# Mutating a minibinder against a family 2 glycosyltransferase

Our target is a glycosyltransferase family 2 protein from Gammaproteobacteria.

Here is the target's sequence: MNNNPLVSVVIPCYNHAQFVQESIQSVIDQDYENIELIIIDDGSKDNSVEVIQEMIPACEERFKRFEFRHRPNKGLCATLNEGIGLAAGDIIGFCSSDDILHKKN

And here is the minibinder we start from: RRRLRIEFPPSDRKGGGPRYIFFVPLPDSEEARLAAAILAANLMASIDSGHALERLRQARDQAYEYLDRTDDPEEREVIEAVIDNIRALIDRLQ

Computed backbone of the complex, before any changes:
């Protein structure tokens, strides 16, 4: 049994410019060290890609492996499936940066 | 074994959006990988809805139904991990 397993974290992103940096930071702040981070922007029309790019230096410093992709929209399930295909860890995590709850009663 | 923590939104409605991280074993089989993607999408969508508790209970029930119909050991392991995460969320929101 590996006592230091690699954990792959996938962050799907679509029109989350206001929140995605907080999601990325939450993974950076995890107590566990041996993490790879995979961010896939699903064709955002806001500034999501730009604000993710601002975080790249911190991600490259923090994570064993860091990958950021952006491409035309395919939907959440396709995006998570793509992240699973890229993941090399023993465990996969899915991180949400959801802002929908702010807009509902 | 060291575990990553799950982060939930505060009980109030402050800005800065909820954060949720959940973990399952990384499946080797294509069927289990697809199951992981589908179940993860459903769980994340349930958290984001304005009816989070109701939708999480529905997602739990659907995942149990799926578990009853699935024989693939890796797929079952993924479904069980998702169910555990749903139940923990329900407990925290009740």
């Amino acid at each position: 049994m590996n006592n230091n397993p690699l954990v792959s974290v996938v962050i799907p992103c679509y029109n989350h410019a206001q929140f995605v940096q907080e999601s990325i930071q939450s993974v950076i702040d995890q107590d566990y060290e041996n993490i790879e981070l995979i961010i896939i922007d699903d064709g955002s029309k806001d500034n999501s890609v730009e604000v993710i790019q601002e975080m790249i230096p911190a991600c490259e410093e923090r994570f064993k492996r860091f990958e950021f992709r952006h491409r035309p929209n395919k939907g959440l399930c396709a995006t998570l499936n793509e992240g699973i295909g890229l993941a090399a860890g023993d465990i996969i995590g899915f991180c949400s940066s959801d802002d929908i709850l702010h807009k509902k009663n | 074994r060291r575990r990553l923590r799950i982060e939930f939104p505060p009980s109030d409605r402050k800005g800065g959006g909820p954060r949720y991280i959940f973990f399952v074993p990384l499946p080797d089989s294509e069927e289990a990988r697809l199951a992981a993607a589908i179940l993860a999408a459903n769980l994340m969508a349930s958290i984001d809805s304005g009816h989070a508790l109701e939708r999480l209970r529905q997602a739990r029930d659907q995942a149990y139904e799926y578990l009853d119909r699935t024989d693939d050991p890796e797929e079952r392991e993924v479904i069980e991990a998702v169910i555990d995460n749903i139940r923990a969320l329900i407990d925290r929101l009740q």

All the structures are modeled, and every effect on binding is a computed estimate that no experiment has tested.

## Round 1: A41M and I47H

For the A41M and I47H variant, predicted affinity falls sharply relative to the template, our name for the best design so far. In the binder's first helix, A41 rests against target L76 and C77, while I47 only grazes target D98 and L101. The variant cannot be placed reliably on the target. Methionine may be too large for the alanine's space, but we can't separate the two mutations. We keep the starting design.

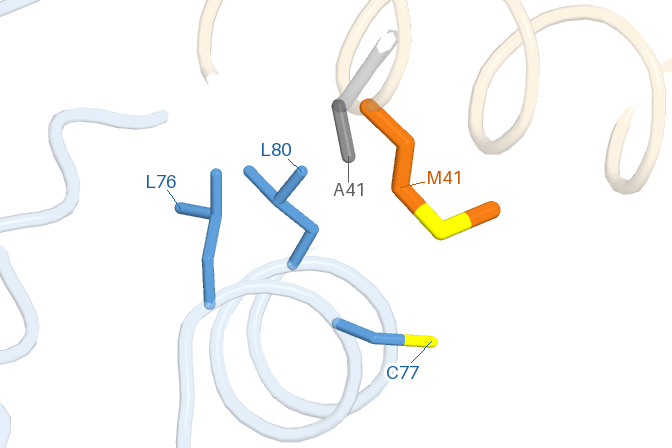
Binder mutation A41M beside target L76, C77 and L80, with the old side chain gray, the new one orange and the target's residues blue. In every panel, a dashed line is a polar contact in that particular model; some don't hold up in repeat predictions, and the text doesn't count them.

## Round 2: E7L

We would expect the E7L variant to bind more weakly than the template. E7 sits in a binder loop and just brushes target Q30, yet with leucine there, the binding mode becomes uncertain. So faint a contact doesn't explain the loss, and the template stays.

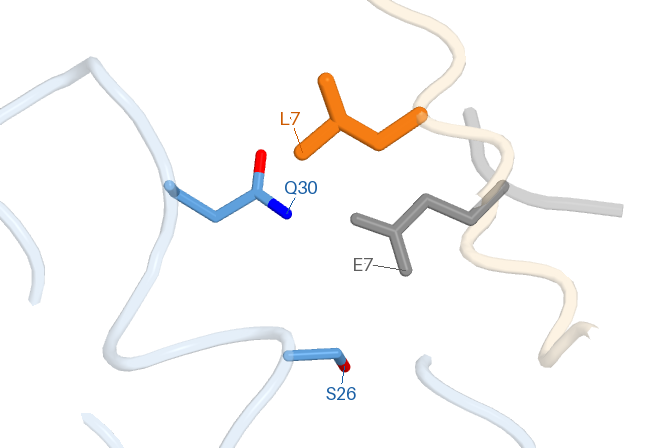
E7L near target S26 and Q30, with the variant laid onto the template's pose.

## Round 3: Y20P

Should the binder carry Y20P, its affinity is predicted to fall below the template's. Y20 lies in the binder's strand, hydrogen bonded backbone to backbone with target S96. Proline has no amide hydrogen to donate and fits poorly within a paired strand, which is probably why no convincing complex emerges. We keep the tyrosine.

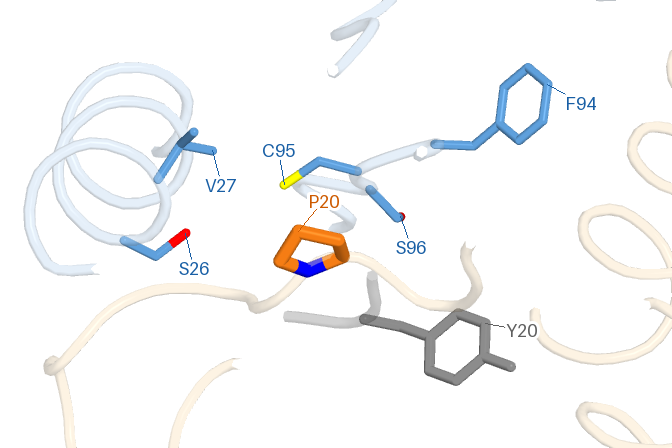
Y20P overlaid on the template's pose, near target F94, C95 and S96.

## Round 4: I21M

With I21M, predicted binding improves greatly over the template. At this strand position, isoleucine touches target C95, whereas methionine keeps that contact and also reaches target V9. Elsewhere, binder R13 settles against target E22. Because the mutation comes alone, it earns the credit: a longer, unbranched, flexible side chain seems to fit this hydrophobic patch better. The variant becomes our template.

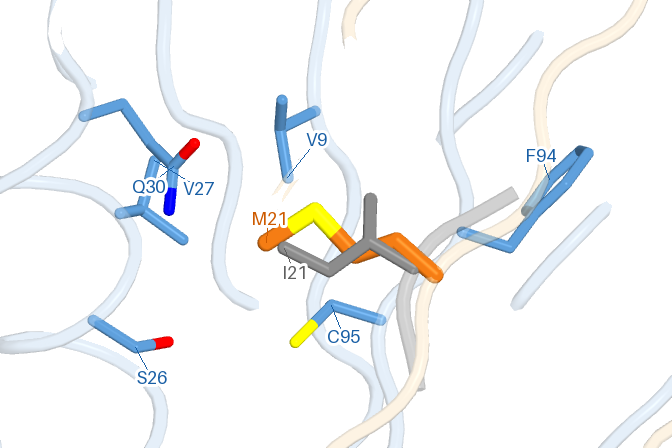
I21M among target V9, V27, Q30, F94 and C95.

## Round 5: V24I and A52L

Benchmarked against the template, the V24I and A52L variant ranks far lower for predicted binding. In the strand, I24 keeps the valine's backbone hydrogen bond with target I92 and adds packing on target I92 and F94. Binder M21 also gains contact with target Q30. Position 52, in the binder's second helix, has no lasting target contact as either alanine or leucine. These contacts don't account for the drop, and we leave the pair behind.

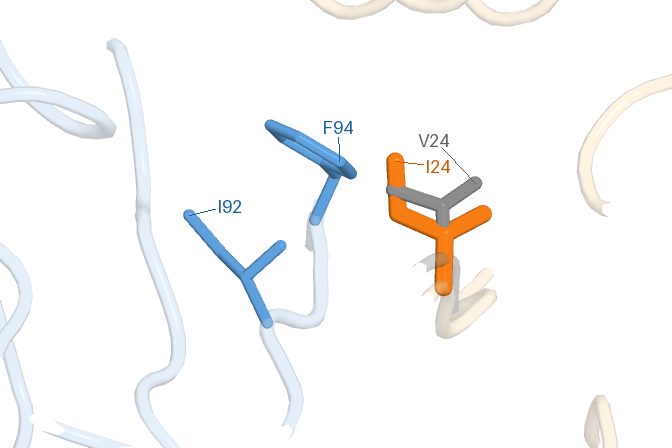
V24I beside target I92 and F94.

## Round 6: P9L, M21F and L26Y

The computed effect of P9L, M21F and L26Y on binding is a large reduction from the template. Before the mutations, binder P9 skims target Q30 from a loop, and M21 lies against target V9 and C95. Binder L26, just past the strand, nestles against target A87, A88, G89 and I92 and bonds to the backbone of target D90. Afterward, we have no trustworthy placement. The aromatic rings may crowd sites that suit slimmer side chains, though no mutation is isolated. The template stands.

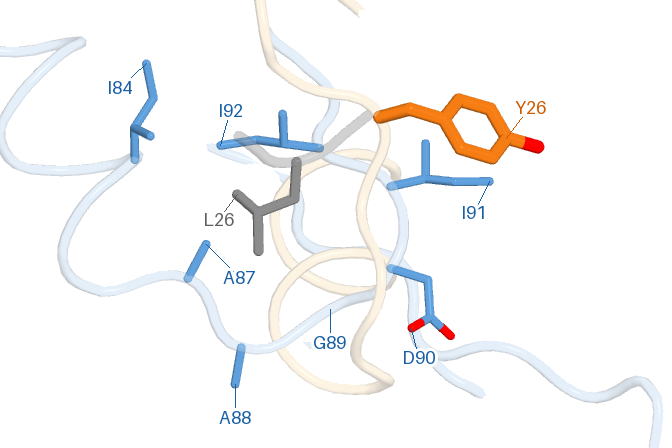
L26Y laid onto the template's pose, near target A87, G89, D90 and I92.

## Round 7: G15A, M44I and I47V

For the G15A, M44I and I47V variant, modeled affinity falls, so we keep the template. In the first helix, binder M44 spans target P12, L80 and S96, while isoleucine meets target L76 and L80. Shortening binder I47 to valine gives up contact with target I100, and A15, in a loop, merely brushes target E22. A plausible reading is that the shorter helix side chains lack the necessary reach.

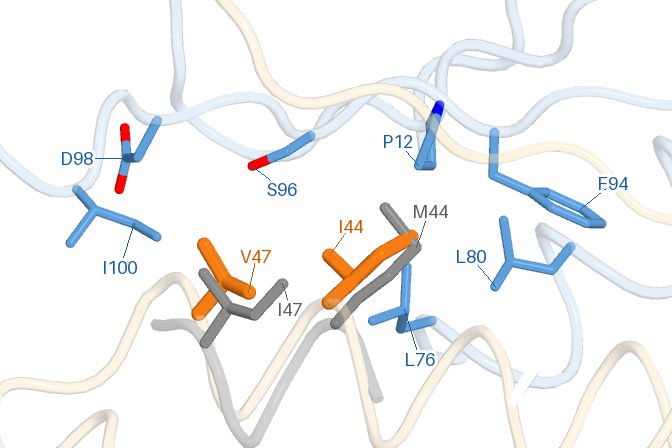
M44I and I47V with target P12, L76, L80, S96 and I100.

## Round 8: P18S, R19K and V24I

We would expect the P18S, R19K and V24I variant to bind more tightly than the template. In the loop before the strand, P18 hardly meets target D99, but S18 forms a backbone hydrogen bond with target I100 and touches target L101. Removing proline may free the backbone to pair. Binder K19 gives up the arginine's hydrogen bonds to target F19, S23 and S97, keeps the salt bridge with target E22 and adds one with target D99.

Binder I24 again packs against target I92 and F94, and binder M44 now reaches F94 too. V24I is evidently tolerable here, which casts suspicion on A52L in round 5 without proving it responsible. All three mutations enter the template.

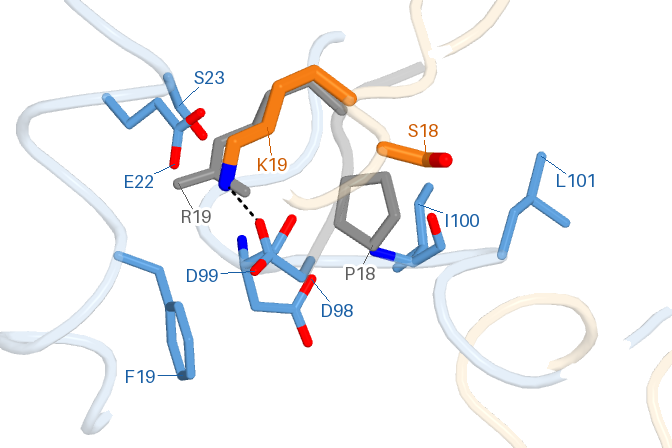
R19K and P18S with target E22, S23, D99, I100 and L101.

## Round 9: M21D and L89Y

Should the binder carry M21D and L89Y, its affinity is expected to fall. Binder M21 sits against target C95, but aspartate scarcely reaches that residue or target F94. In the third helix, L89Y loses a marginal contact with target L101. Binder S18 also loses its bond to target I100, and K19 its hold on target E22. A short, charged side chain on a hydrophobic patch is the likelier cause, and we keep the template.

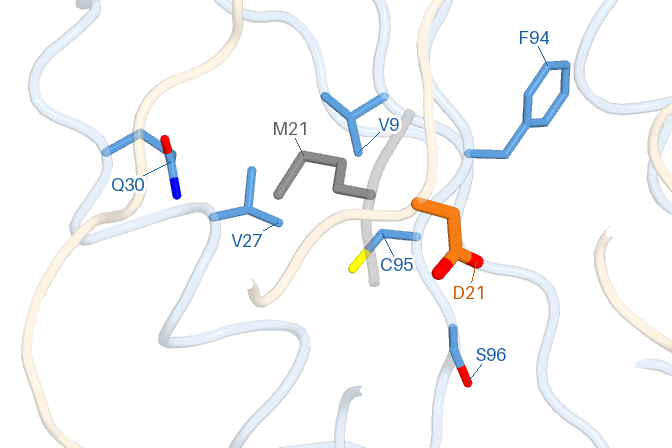
M21D near target V9, F94 and C95.

## Round 10: S18N and M21R

With S18N and M21R, predicted binding deteriorates severely versus the template. There, binder S18 engages target I100 and L101, and M21 meets target C95; the variant's contacts are too uncertain to read. Charge of either sign may be unwelcome at position 21, although neither aspartate nor arginine comes alone. We take neither mutation forward.

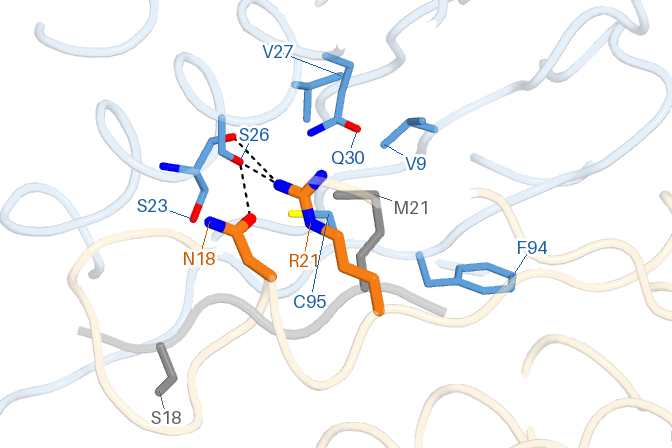
M21R and S18N with target V9, S23, S26 and C95.

## Round 11: P27F and L93K

Set against the template, the P27F and L93K variant ranks far lower for computed binding. Binder P27, in the loop after the strand, leans on target I84, and L93, in the third helix, on target L101. The variant finds no dependable binding mode. Added bulk at one nonpolar contact or charge at the other could be responsible, so both residues stay as they are.

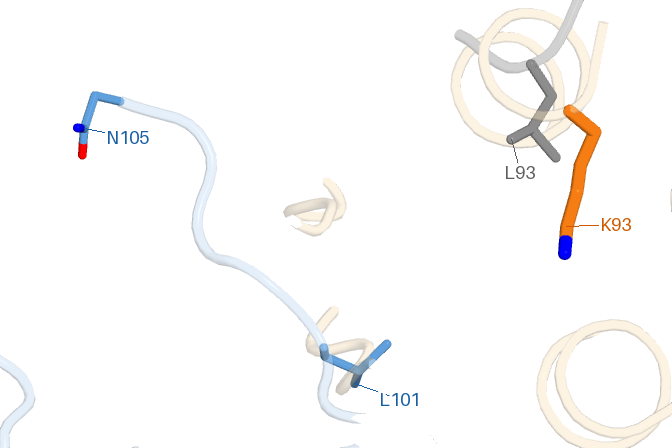
L93K near target L101 and N105.

## Round 12: L34R

The predicted effect of L34R on binding, judged against the template, is roughly neutral. This first-helix leucine only grazes target N81, and arginine makes no persistent contact, while neighboring binder R33 loses its packing on N81. Position 34 appears peripheral, and the template is unchanged.

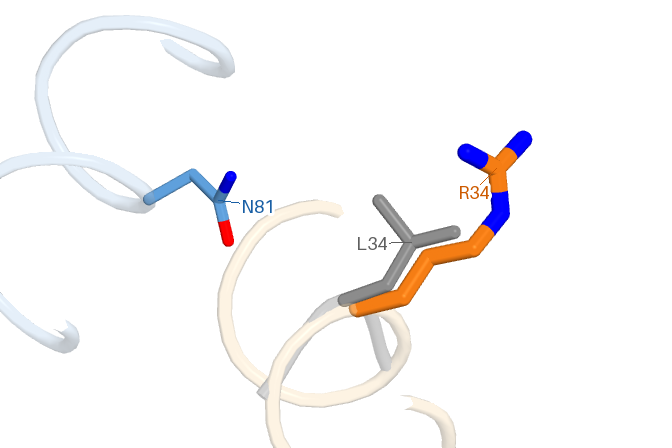
L34R beside target N81.

## Round 13: R33N and A36K

For the R33N and A36K variant, predicted affinity drops steeply. In the template's first helix, R33 hydrogen bonds to target N81 and lies along both N81 and target I84, which binder A36 barely reaches. The mutated binder cannot be positioned with confidence. Asparagine may be too short to replace arginine, or lysine may crowd I84. We discard both.

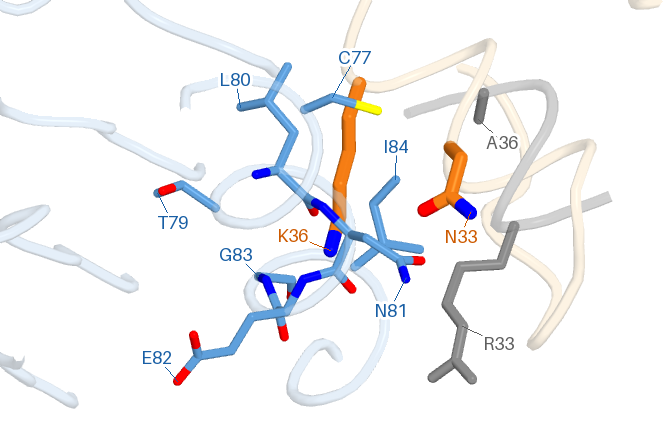
R33N and A36K superimposed on the template's pose, near target L80, N81 and I84.

## Round 14: A37H and L93V

We would expect the A37H and L93V variant to bind much more weakly than the template. Binder A37 fits against target L80 and N81, and binder L93 against target L101, but the variant gives no credible complex to compare. Histidine may hold the first helix away from the target, while valine may fall short of L101. Neither is kept.

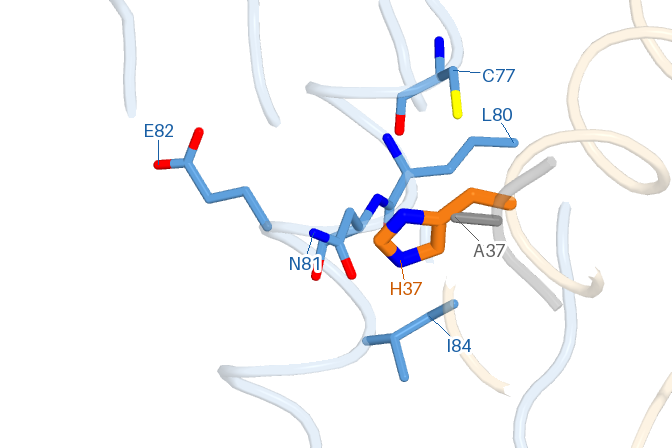
A37H laid onto the template's pose, beside target C77, L80 and N81.

## Round 15: L26I, A37L and D48T

Should the binder carry L26I, A37L and D48T, its affinity is predicted to fall a long way. In the template, L26 contacts target A87, D90 and I92, A37 faces target L80 and N81, and D48 sits near the like charge of target D98. Threonine would remove that repulsion, yet the variant's placement is unresolved. Enlarging A37 is again a suspect, though an unproven one. The template holds.

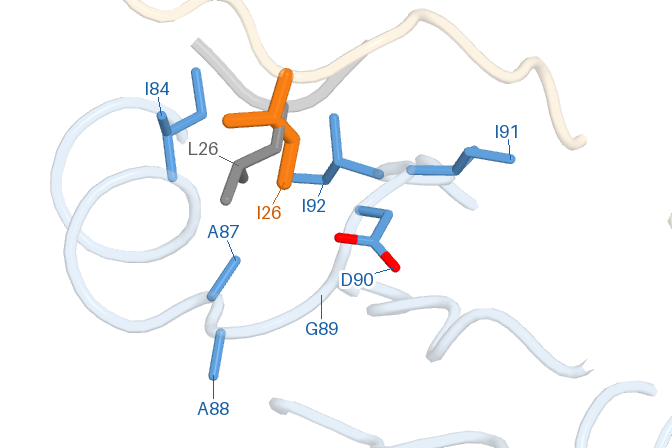
L26I among target I84, A87, D90 and I92.

## Round 16: L26A and A52P

With L26A and A52P, modeled binding improves over the template. Binder A26 gives up the leucine's contact with target A87, but keeps the backbone bond to target D90 and packs against target D90 and I92. Where binder A52 has no stable contact, proline meets target I100, as binder L93 now does too.

There are costs: binder S18 loses its bond to I100, Y20 its packing there, and K19 its salt bridge with target D99. The new nonpolar contacts may outweigh these, but we can't credit either mutation alone. Both join the template.

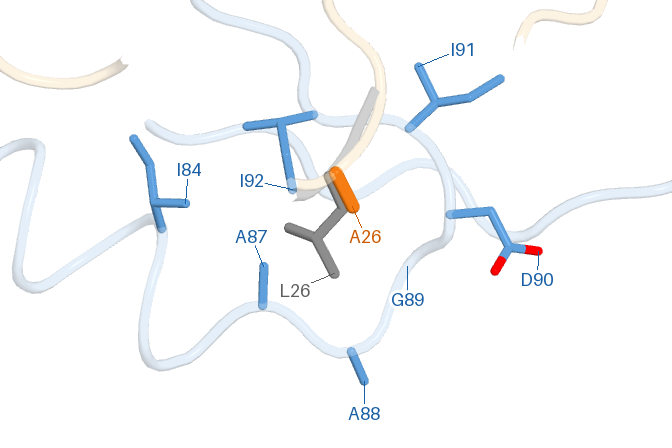
L26A among target A87, G89, D90 and I92.

## Round 17: E7L, S11F and N42D

Compared with the template, the E7L, S11F and N42D variant ranks about equally for predicted binding. Binder L7 gains only glancing contact with target V7 and Q30, F11 loses the serine's contact with target S26, and position 42, in the first helix, stays off the interface. Binder S18 regains its bond to target I100, and K19 engages target D98. Meanwhile, binder M21 lets go of target V9, and P52 and L93 of target I100. Gains and losses seem to cancel, so we keep the template.

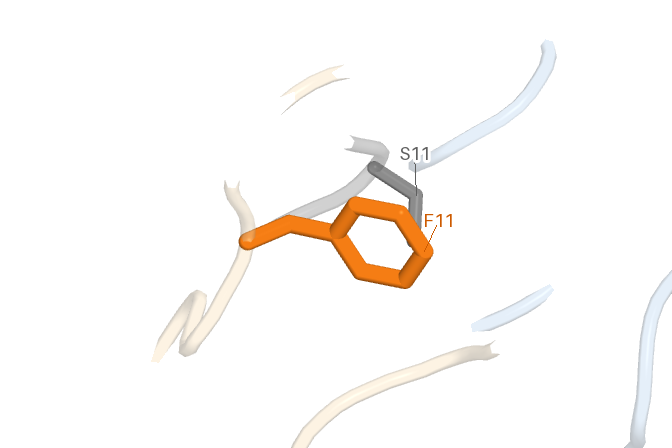
S11F, with the old binder laid onto the new pose and no target residue near enough to draw.

## Round 18: G15A and G16P

The expected effect of G15A and G16P on binding is about neutral. Neither loop glycine holds on to the target. Their replacements only brush it, A15 at target E22 and P16 at target E22 and D99. Any stiffening of this loop appears to offer little, and the template remains.

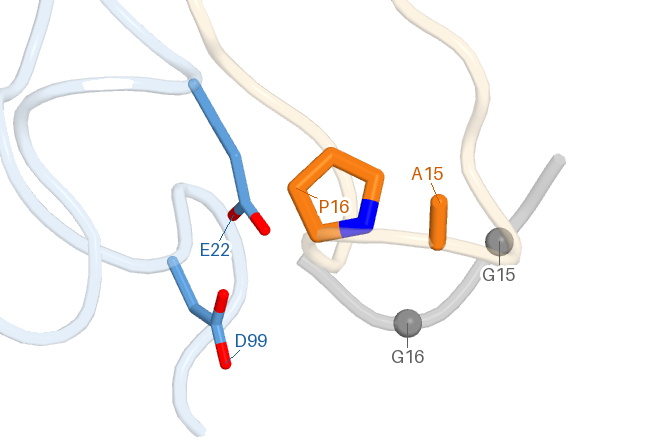
G16P and G15A near target E22 and D99, with the old binder laid onto the new pose.

## What this target wants from a binder

Our best design is the template from round 16, carrying P18S, R19K, I21M, V24I, L26A and A52P. It is predicted to bind far better than the start, and its interface is modeled with confidence.

Its sequence is: RRRLRIEFPPSDRKGGGSKYMFFIPAPDSEEARLAAAILAANLMASIDSGHPLERLRQARDQAYEYLDRTDDPEEREVIEAVIDNIRALIDRLQ

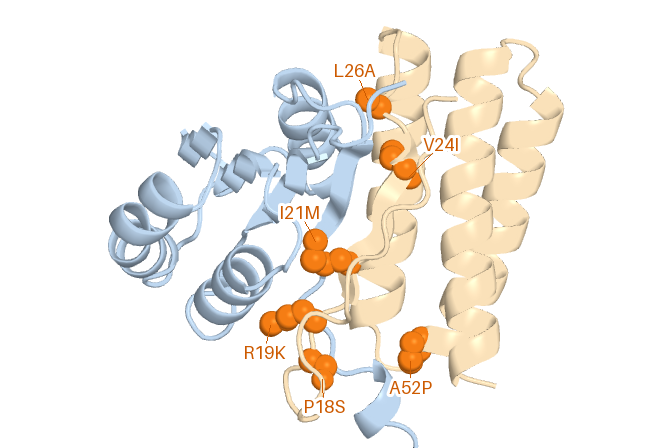
The whole final complex, with the target pale blue, the binder pale orange and the side chains that differ from the start as orange spheres.

The predictions favor a binder that pairs with the target's backbone, through binder Y20, F22, I24 and A26 opposite target S96, F94, I92 and D90. Hydrophobic side chains line that pairing, with binder F22 and I24 on target F94, and binder F23 on target V7, I91 and G93. The clearest preference is for flexible, nonpolar methionine at binder position 21, reaching target V9 and C95. Just before the strand, a positive residue at 19 complements target E22.

Along the binder's first helix, the favored designs keep small alanines at 37 and 41, a long methionine at 44, isoleucine at 47 and arginine at 33. Nonpolar residues complete the contact, with binder P27 on target I84, and binder P52 and L93 on target I100.

The predictions argue against proline at binder position 20. They also disfavor designs with charge or an aromatic ring at 21, extra bulk at 26, 27, 37 or 41, or a shorter or charged side chain at 93. Those warnings come from combined mutations, so we should hold them more loosely.